# Side-chain replacements in a minibinder against a PepSY domain-containing protein

The target is a PepSY domain-containing protein from Limosilactobacillus.

Target sequence: MVSVLGLAGLAGYSAGYLLADRGLSSEQVLRHVINTFEANGEIIGTWIHKHPEKYPYQDSILRVYHGGFRQQVGYEILSYEFFVDRRTGTVVELQLTDSTEAK

Starting binder sequence: SRERRERAERLARAVVRAMLYILERNRTPRARRAGREMYRRLERILRAGSPEAERQIKRAFVRFLLEALMNIFVPA

Predicted structure:
């Protein structure tokens, strides 16, 4: 419960505070994503497009950052791509793009 | 095709291994339920033998992650 409220509060706090200013930067978004996943395994590589993209979502168009990372989870190396709402830091889409066995 | 089926089976085993690794480190009832649901979904996907099996397996694993990590993501 506390962690759910904390995450919602962090996202809400970030949205409120940063929307009053400019929204999140690509670096802030990447850091947020990495912090979320690194507990599950070592992050090997990351990338993020510097500029937001338009992303159709339901009846509106969001501005999202598009990025990705690779992670070692046990003997597997997993590659992900994500799309994160610039305003809120909410991950609106996450894809597993590849998996290989670590050596 | 045979090659496609074999790739889907390899992917399923890989995501199961990753799931087990994650569950060893995330021992909550929520994570365990998410793992059981993912395994059940994988069985259905492989039994169906759809040409979209690989894509469906990837989606099942992403859903497991979202469910296990306490809904910090917006599901598709």
């Amino acid at each position: 419960m506390v962690s759910v409220l904390g995450l919602a509060g962090l996202a809400g706090y970030s949205a409120g505070y940063l929307l009053a200013d400019r929204g999140l930067s690509s670096e802030q978004v990447l850091r947020h994503v990495i912090n979320t996943f690194e507990a599950n395994g070592e992050i090997i590589g990351t990338w993020i497009h510097k500029h937001p993209e338009k992303y159709p979502y339901q009846d509106s168009i969001l501005r999202v950052y598009h990025g990705g990372f690779r992670q070692q989870v046990g003997y597997e190396i997993l590659s992900y791509e994500f799309f994160v709402d610039r305003r809120t830091g909410t991950v609106v889409e996450l894809q597993l793009t590849d998996s290989t066995e670590a050596k | 095709s045979r090659e496609r089926r074999e790739r889907a089976e390899r992917l399923a085993r890989a995501v199961v291994r990753a799931m087990l690794y994650i569950l060893e480190r995330n021992r909550t009832p929520r994570a365990r339920r998410a793992g059981r649901e993912m395994y059940r979904r994988l069985e259905r996907i492989l039994r169906a033998g759809s040409p979209e099996a690989e894509r469906q397996i990837k989606r099942a694993f992403v859903r497991f992650l979202l469910e296990a990590l306490m809904n910090i993501f917006v599901p598709a």

All structures and binding outcomes here are predictions, with no experimental measurement behind them.

## Step 1: F73L

The binder's Phe73 sits in the C-terminal loop and rests against Thr36 on a target helix. Replacing it with leucine is predicted to impair binding severely, so the starting design remains the baseline. The variant cannot be placed reliably on the target. The smaller side chain may cost some packing in this particular sequence, but that need not mean the site requires a ring.

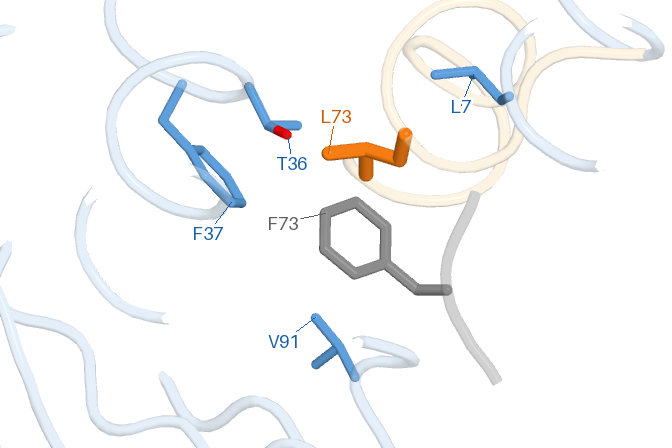
F73L laid onto the earlier design's pose, with the old side chain in gray, the new one in orange and target Leu7, Thr36, Phe37 and Val91 in blue. In every panel, a dashed line is a polar contact in that particular model; only those that persist from model to model count as bonds in the text.

## Step 2: I72K

Ile72, in the same binder loop, makes no lasting contact with the target. With lysine there, predicted binding is much stronger, and I72K enters the baseline. The lysine finds no regular partner either, so contacts do not explain the gain. Possibly an exposed loop position is better served by a charged side chain than by a greasy one.

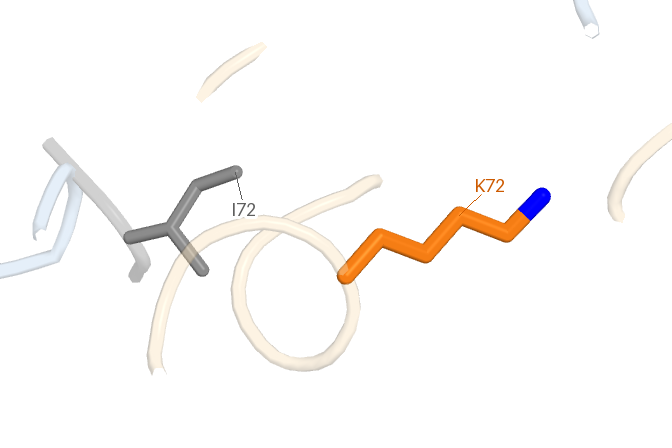
I72K, with the old binder laid onto the new pose and no target residue near enough to draw.

## Step 3: A14L and V74W

Ala14 on binder helix 1 lies against target Glu76, while Val74 in the binder's terminal loop just grazes target Ala8. The predicted effect of enlarging both is strongly negative, and neither replacement is kept. No dependable bound arrangement emerges. Crowding is plausible, though it could come from either the leucine or the tryptophan.

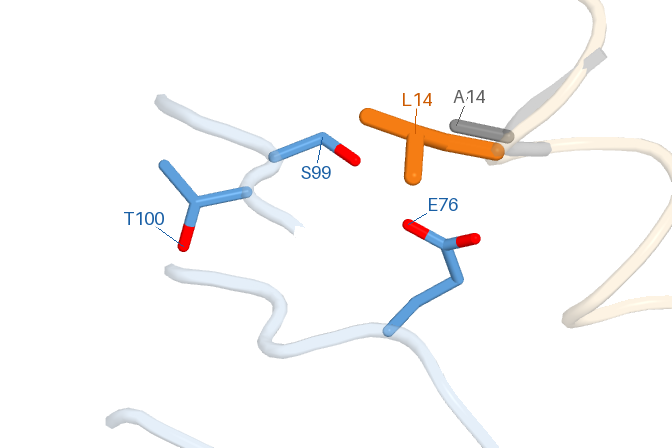
A14L laid onto the earlier design's pose, beside target Glu76, Ser99 and Thr100.

## Step 4: V62T

Val62 on binder helix 3 contacts target Val2 and the strand residues Leu94, Gln95 and Leu96. Predicted affinity is lower with threonine, so valine stays.

Thr62 keeps the strand contacts and adds a hydrogen bond to the backbone of target Leu94. The binder moves, bringing its Leu65 against target Phe37 and Leu94, and its Leu66 against target Val91. Threonine has nearly the shape of valine, and the cost of stripping water from its hydroxyl probably outweighs these additions.

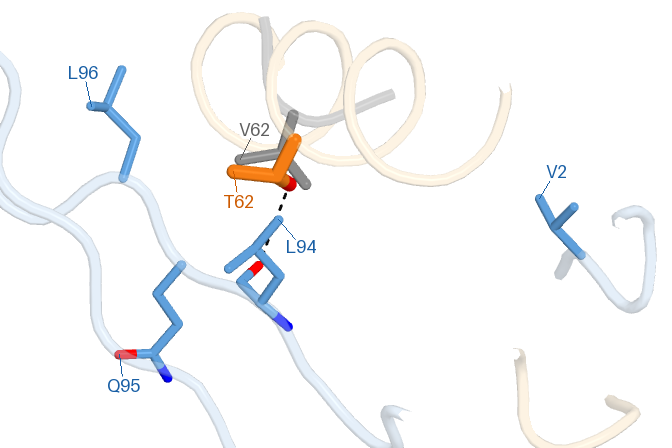
V62T among target Val2, Leu94, Gln95 and Leu96.

## Step 5: L11Y

Leu11 on binder helix 1 has only a glancing contact with target Ser99. Tyrosine makes predicted binding much weaker and is not carried forward. The ring reaches target Leu96, and the binder settles differently. Making room for it may disturb the fit of the two interface helices.

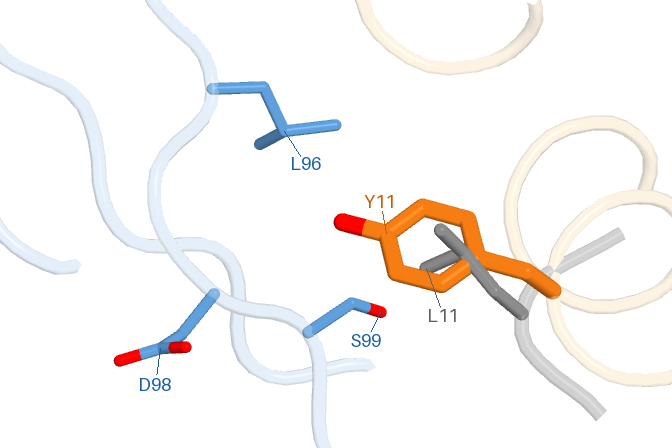
L11Y near target Leu96, Asp98 and Ser99.

## Step 6: F73D

This replacement puts a small acid in place of the binder's Phe73, which leans on target Thr36. Predicted binding is essentially unchanged, and the baseline keeps phenylalanine. Asp73 holds no persistent contact, which suggests that the Thr36 contact is dispensable in this Lys72 background.

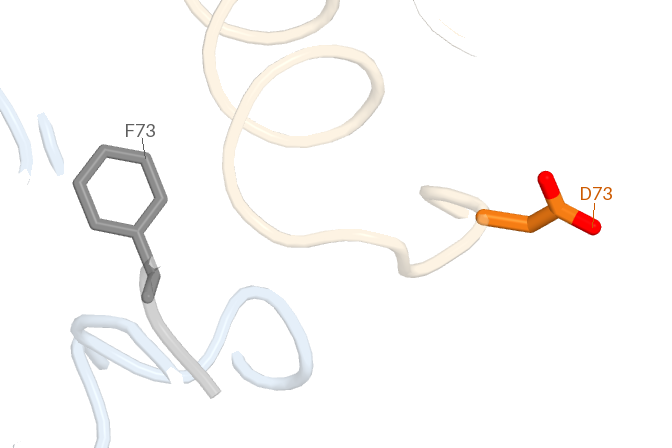
F73D, with the old binder laid onto the new pose and no target residue within drawing range.

## Step 7: I22E and R59M

Ile22 on binder helix 1 sits against target Asn40 and Val73, and Arg59 on helix 3 brushes target Met1 and Val2. Together the replacements are predicted to impair binding greatly, and both are dropped. There is no trustworthy complex to inspect. A carboxylate beside the nonpolar Val73 would probably be costly, but the loss of the arginine may matter too.

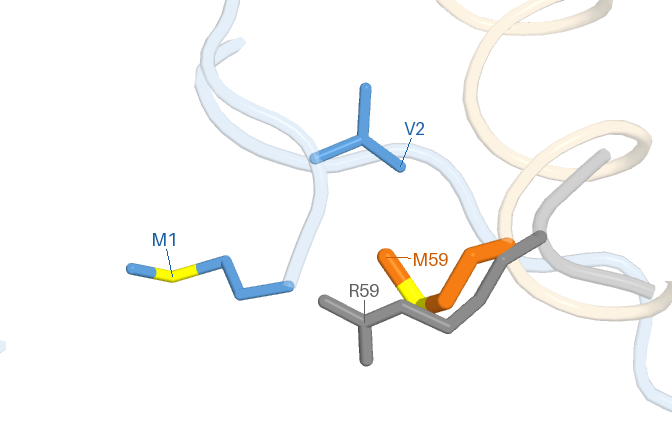
R59M laid onto the earlier design's pose, next to target Met1 and Val2.

## Step 8: R59F

Here the binder's Arg59, with its light contact to target Met1 and Val2, changes alone. Predicted affinity is far lower with phenylalanine, so arginine remains. The ring does lie against target Val2, and that contact offers no explanation for the loss. The position may prefer a charged, flexible side chain that stays hydrated.

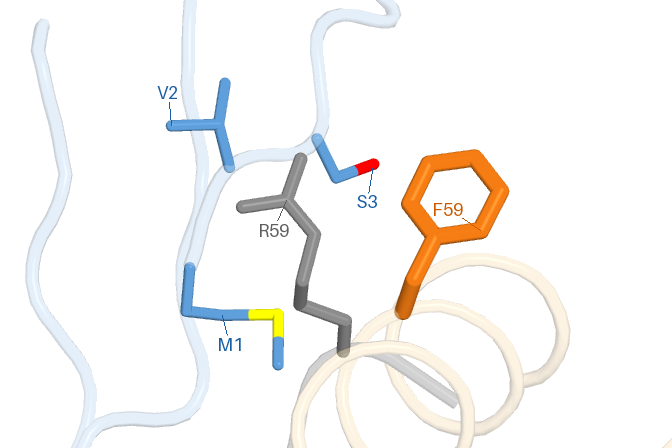
R59F alongside target Met1, Val2 and Ser3.

## Step 9: A18I

Ala18 on binder helix 1 points its methyl group at target Val73. Isoleucine has a large negative predicted effect and is set aside. The variant has no well-defined binding position. The helix probably comes too close to the target here to accommodate a branched side chain.

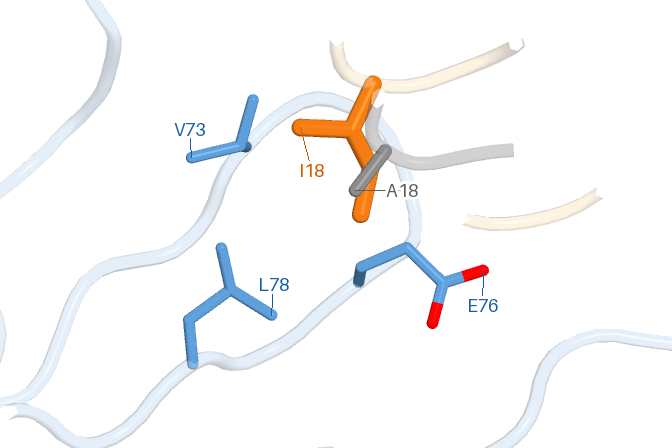
A18I facing target Val73, Glu76 and Leu78.

## Step 10: R25I and V74S

Arg25 on binder helix 1 skims target Ala39 and Asn40, and the binder's Val74 is in marginal contact with target Ala8. With isoleucine and serine in their places, predicted binding is far weaker, leaving the baseline as it is. The modelled complex is too uncertain to read. Neither old contact is substantial enough to explain the loss, and the two effects cannot be separated.

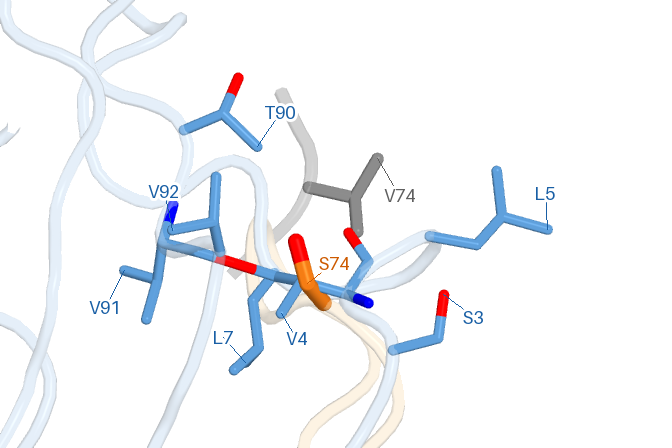
V74S laid onto the earlier design's pose, with target residues including Val4, Leu7, Thr90 and Val91.

## Step 11: F73L

Leucine again replaces the binder's Phe73 at target Thr36, now with Lys72 next door. This time the predicted effect is neutral, and phenylalanine is retained. Leu73 contacts both Thr36 and Phe37 of the target. The contrast with step 1 suggests that the Lys72 design depends less on position 73, so a replacement has to be judged in its sequence context.

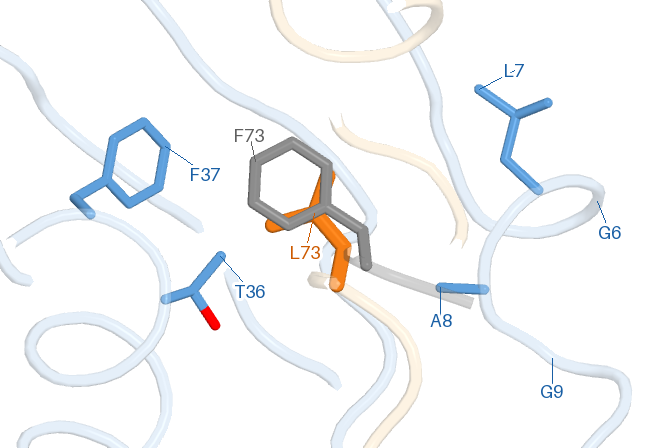
F73L with target Thr36, Phe37 and the stretch from Gly6 to Gly9.

## Step 12: A18L

The binder's Ala18, opposite target Val73, now becomes leucine. This is predicted to impair binding sharply, and alanine stays. No convincing docked arrangement results. Leucine suits a helix better than isoleucine does, so their shared outcome points to bulk as the likelier problem.

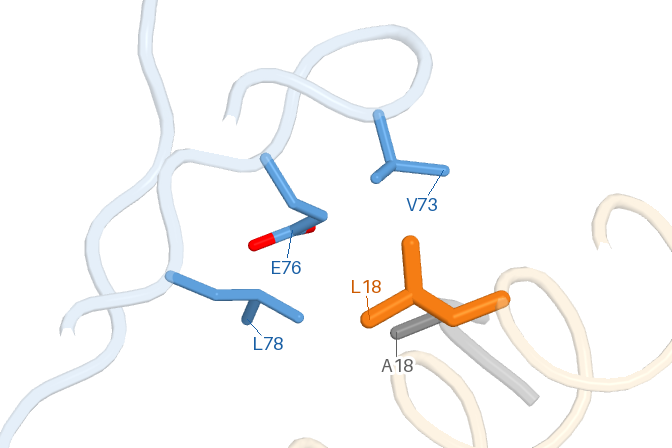
A18L opposite target Val73, Glu76 and Leu78.

## Step 13: V15L and N26D

Val15 on binder helix 1 only just reaches target Leu96, while Asn26 in the following loop hydrogen-bonds to target Asn40. The pair is predicted to improve binding, and both replacements join I72K in the baseline.

The binder repositions, with Leu15 now seated against target Leu96 and Asp26 lacking a stable partner. A longer hydrophobic side chain closing a gap is an attractive explanation, but the charge added at position 26 could also contribute.

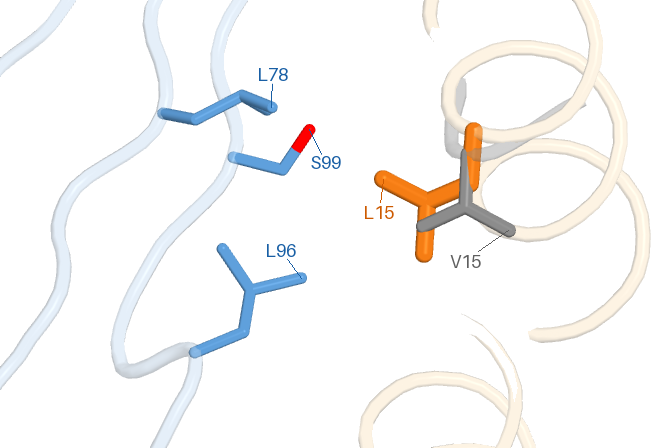
V15L beside target Leu78, Leu96 and Ser99.

## Step 14: V62T

In the new baseline, the binder's Val62 still covers target Leu94, Gln95 and Leu96. Threonine gives much lower predicted affinity and is not adopted. Thr62 contacts target Val2 and Leu94 but lets go of the rest of that strand segment. As the binder moves, its Ala14 meets target Glu76 and its Leu66 meets target Val4 and Leu7. These gains apparently cannot make up for a polar group in a hydrophobic patch.

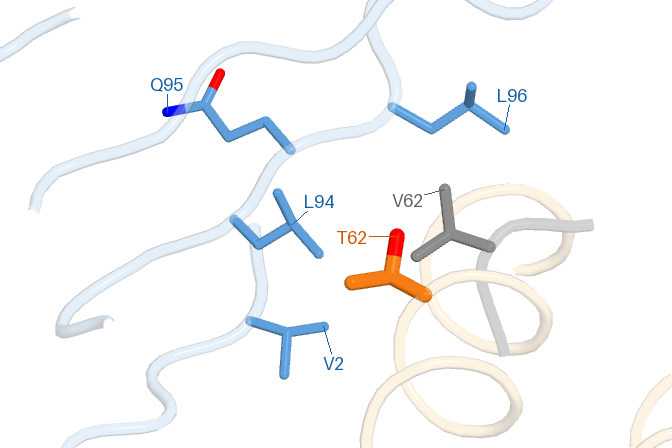
V62T with target Val2 and the Leu94 to Leu96 segment.

## Step 15: N71P and F73D

In the binder's terminal loop, Asn71 has no consistent target contact and Phe73 rests on target Thr36. Proline and aspartate leave predicted affinity about where it was, and neither is taken forward. Neither new residue engages the target, and the binder adjusts so that its Phe61 loses target Tyr80. The two loop positions seem tolerant here, although opposing effects could be cancelling.

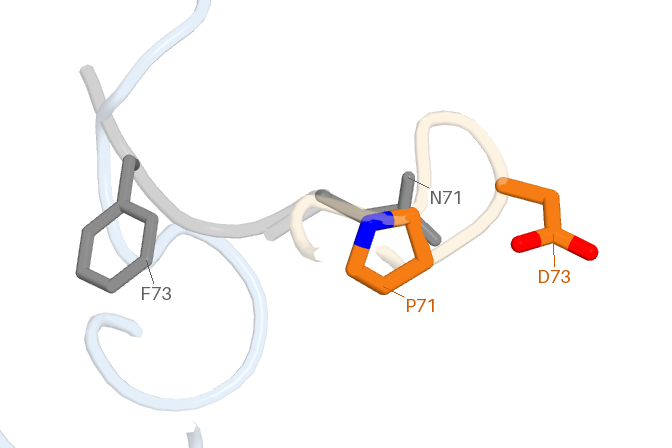
N71P and F73D, with the old binder laid onto the new pose and no target residue close enough to show.

## Step 16: V62T and F73D

This step changes both the binder's Val62, on target Leu94 to Leu96, and its Phe73, on target Thr36. The predicted effect is negative, so the baseline holds. In the altered pose, Thr62 retains only target Leu94, and Asp73 comes faintly into contact with target Thr90. Threonine is the likelier cause, given that it also lowers predicted affinity on its own.

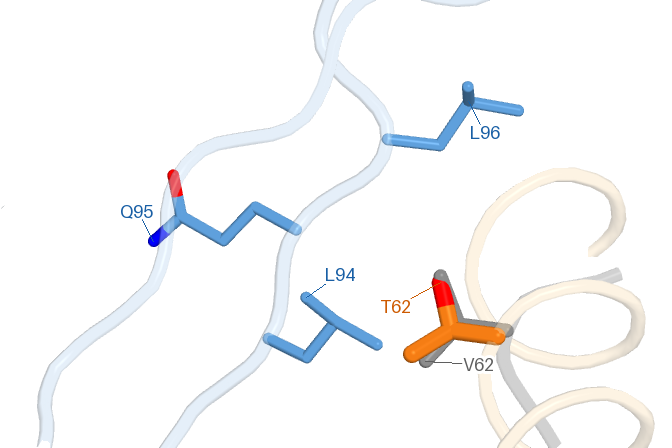
V62T against target Leu94, Gln95 and Leu96.

## Step 17: L15V and V74A

The binder's Leu15 sits on target Leu96, while its Val74 has no sustained contact in this baseline. Predicted binding is weaker when both are shortened, and the pair is discarded. Val15 scarcely reaches Leu96, though the binder's Arg17 gains packing against target Glu76. With Asp26 still present, the result supports a role for leucine's reach, but V74A prevents a clean assignment.

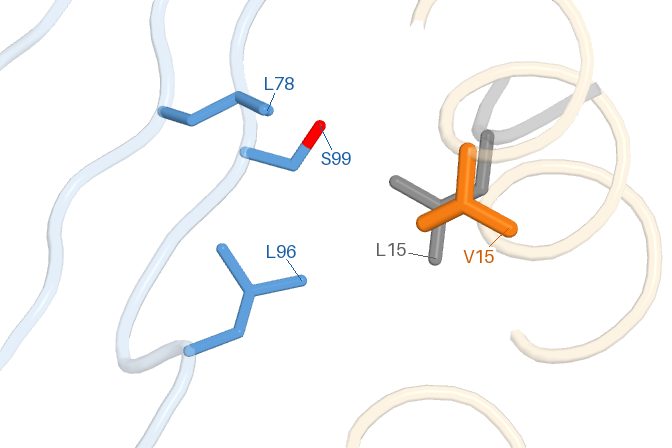
L15V near target Leu78, Leu96 and Ser99.

## Step 18: K72I

The binder's Lys72, which has no fixed partner on the target, reverts to isoleucine. Predicted affinity is far lower, so lysine stays. Ile72 likewise forms no lasting contact, but the binder moves and its Phe61 comes away from target Tyr80. This agrees with step 2 and suggests an indirect effect, perhaps through loop conformation or overall charge.

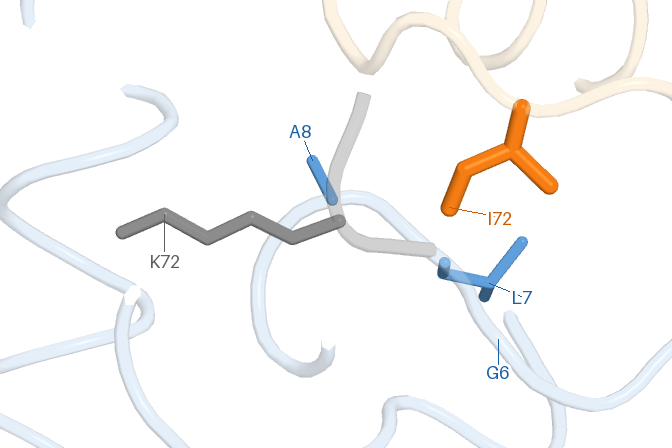
K72I, with the old binder laid onto the new pose, near target Gly6, Leu7 and Ala8.

## Step 19: A14L

Ala14 on binder helix 1 now makes only slight contact with target Glu76 and Ser99. Leucine alone has a strongly negative predicted effect and is not kept. It presses against both target residues, and the binder is displaced, as if the larger side chain were a wedge. A14L could therefore account for the loss in step 3, although V74W remains untested by itself.

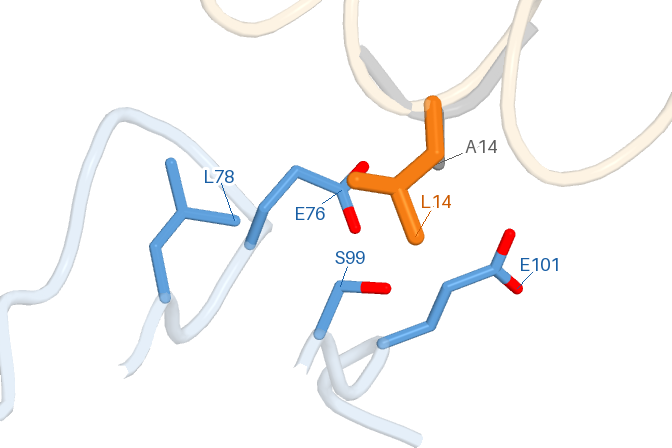
A14L amid target Glu76, Leu78, Ser99 and Glu101.

## The design with V15L, N26D and I72K

The best design of the series is the baseline from step 13. Its predicted binding is much stronger than that of the starting design, and its interface is modelled with confidence.

Final binder sequence: SRERRERAERLARALVRAMLYILERDRTPRARRAGREMYRRLERILRAGSPEAERQIKRAFVRFLLEALMNKFVPA

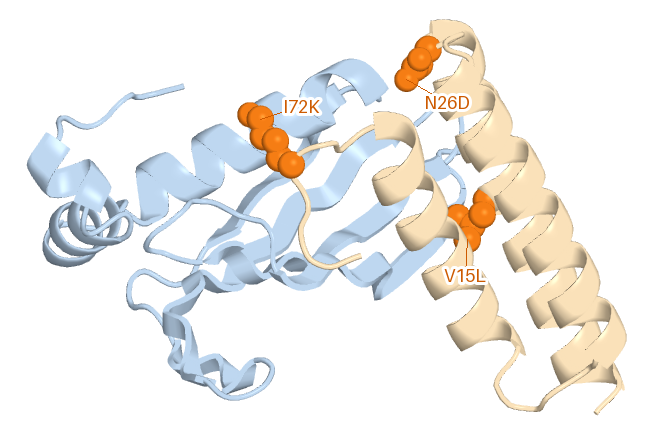
The whole final complex, with the target in pale blue, the binder in pale orange and the V15L, N26D and I72K side chains as orange spheres.

## What this target wants from a binder

The predictions favor a largely hydrophobic face, formed by two helices, laid across the target's strands. On binder helix 1, Leu15 reaches target Leu96, while Ala18, Tyr21 and Ile22 gather around target Val73 and Arg17 forms a salt bridge with target Glu76. On binder helix 3, Lys58 lies along target Leu96, Phe61 covers target Leu78 and Tyr80, Val62 spans target Leu94 to Leu96, and Leu65 meets target Tyr80. Binder positions 17, 21, 58, 61 and 65 are never varied, so their roles rest on modelled contacts alone.

Among the binder residues compared, predicted affinity favors small alanines at 14 and 18, nonpolar valine at 62, and probably the longer leucine at 15. It also favors charged Arg59 and Lys72, despite their minimal contact with the target. Position 73 accepts quite different side chains once Lys72 is present.

The predictions argue against extra bulk at binder positions 11, 14 and 18, a hydroxyl at 62, and hydrophobic replacements at 59 and 72. An acid at 22 is suspect, though it appears only in a pair. Added contacts alone are a poor guide, since several variants gain them while predicted binding weakens.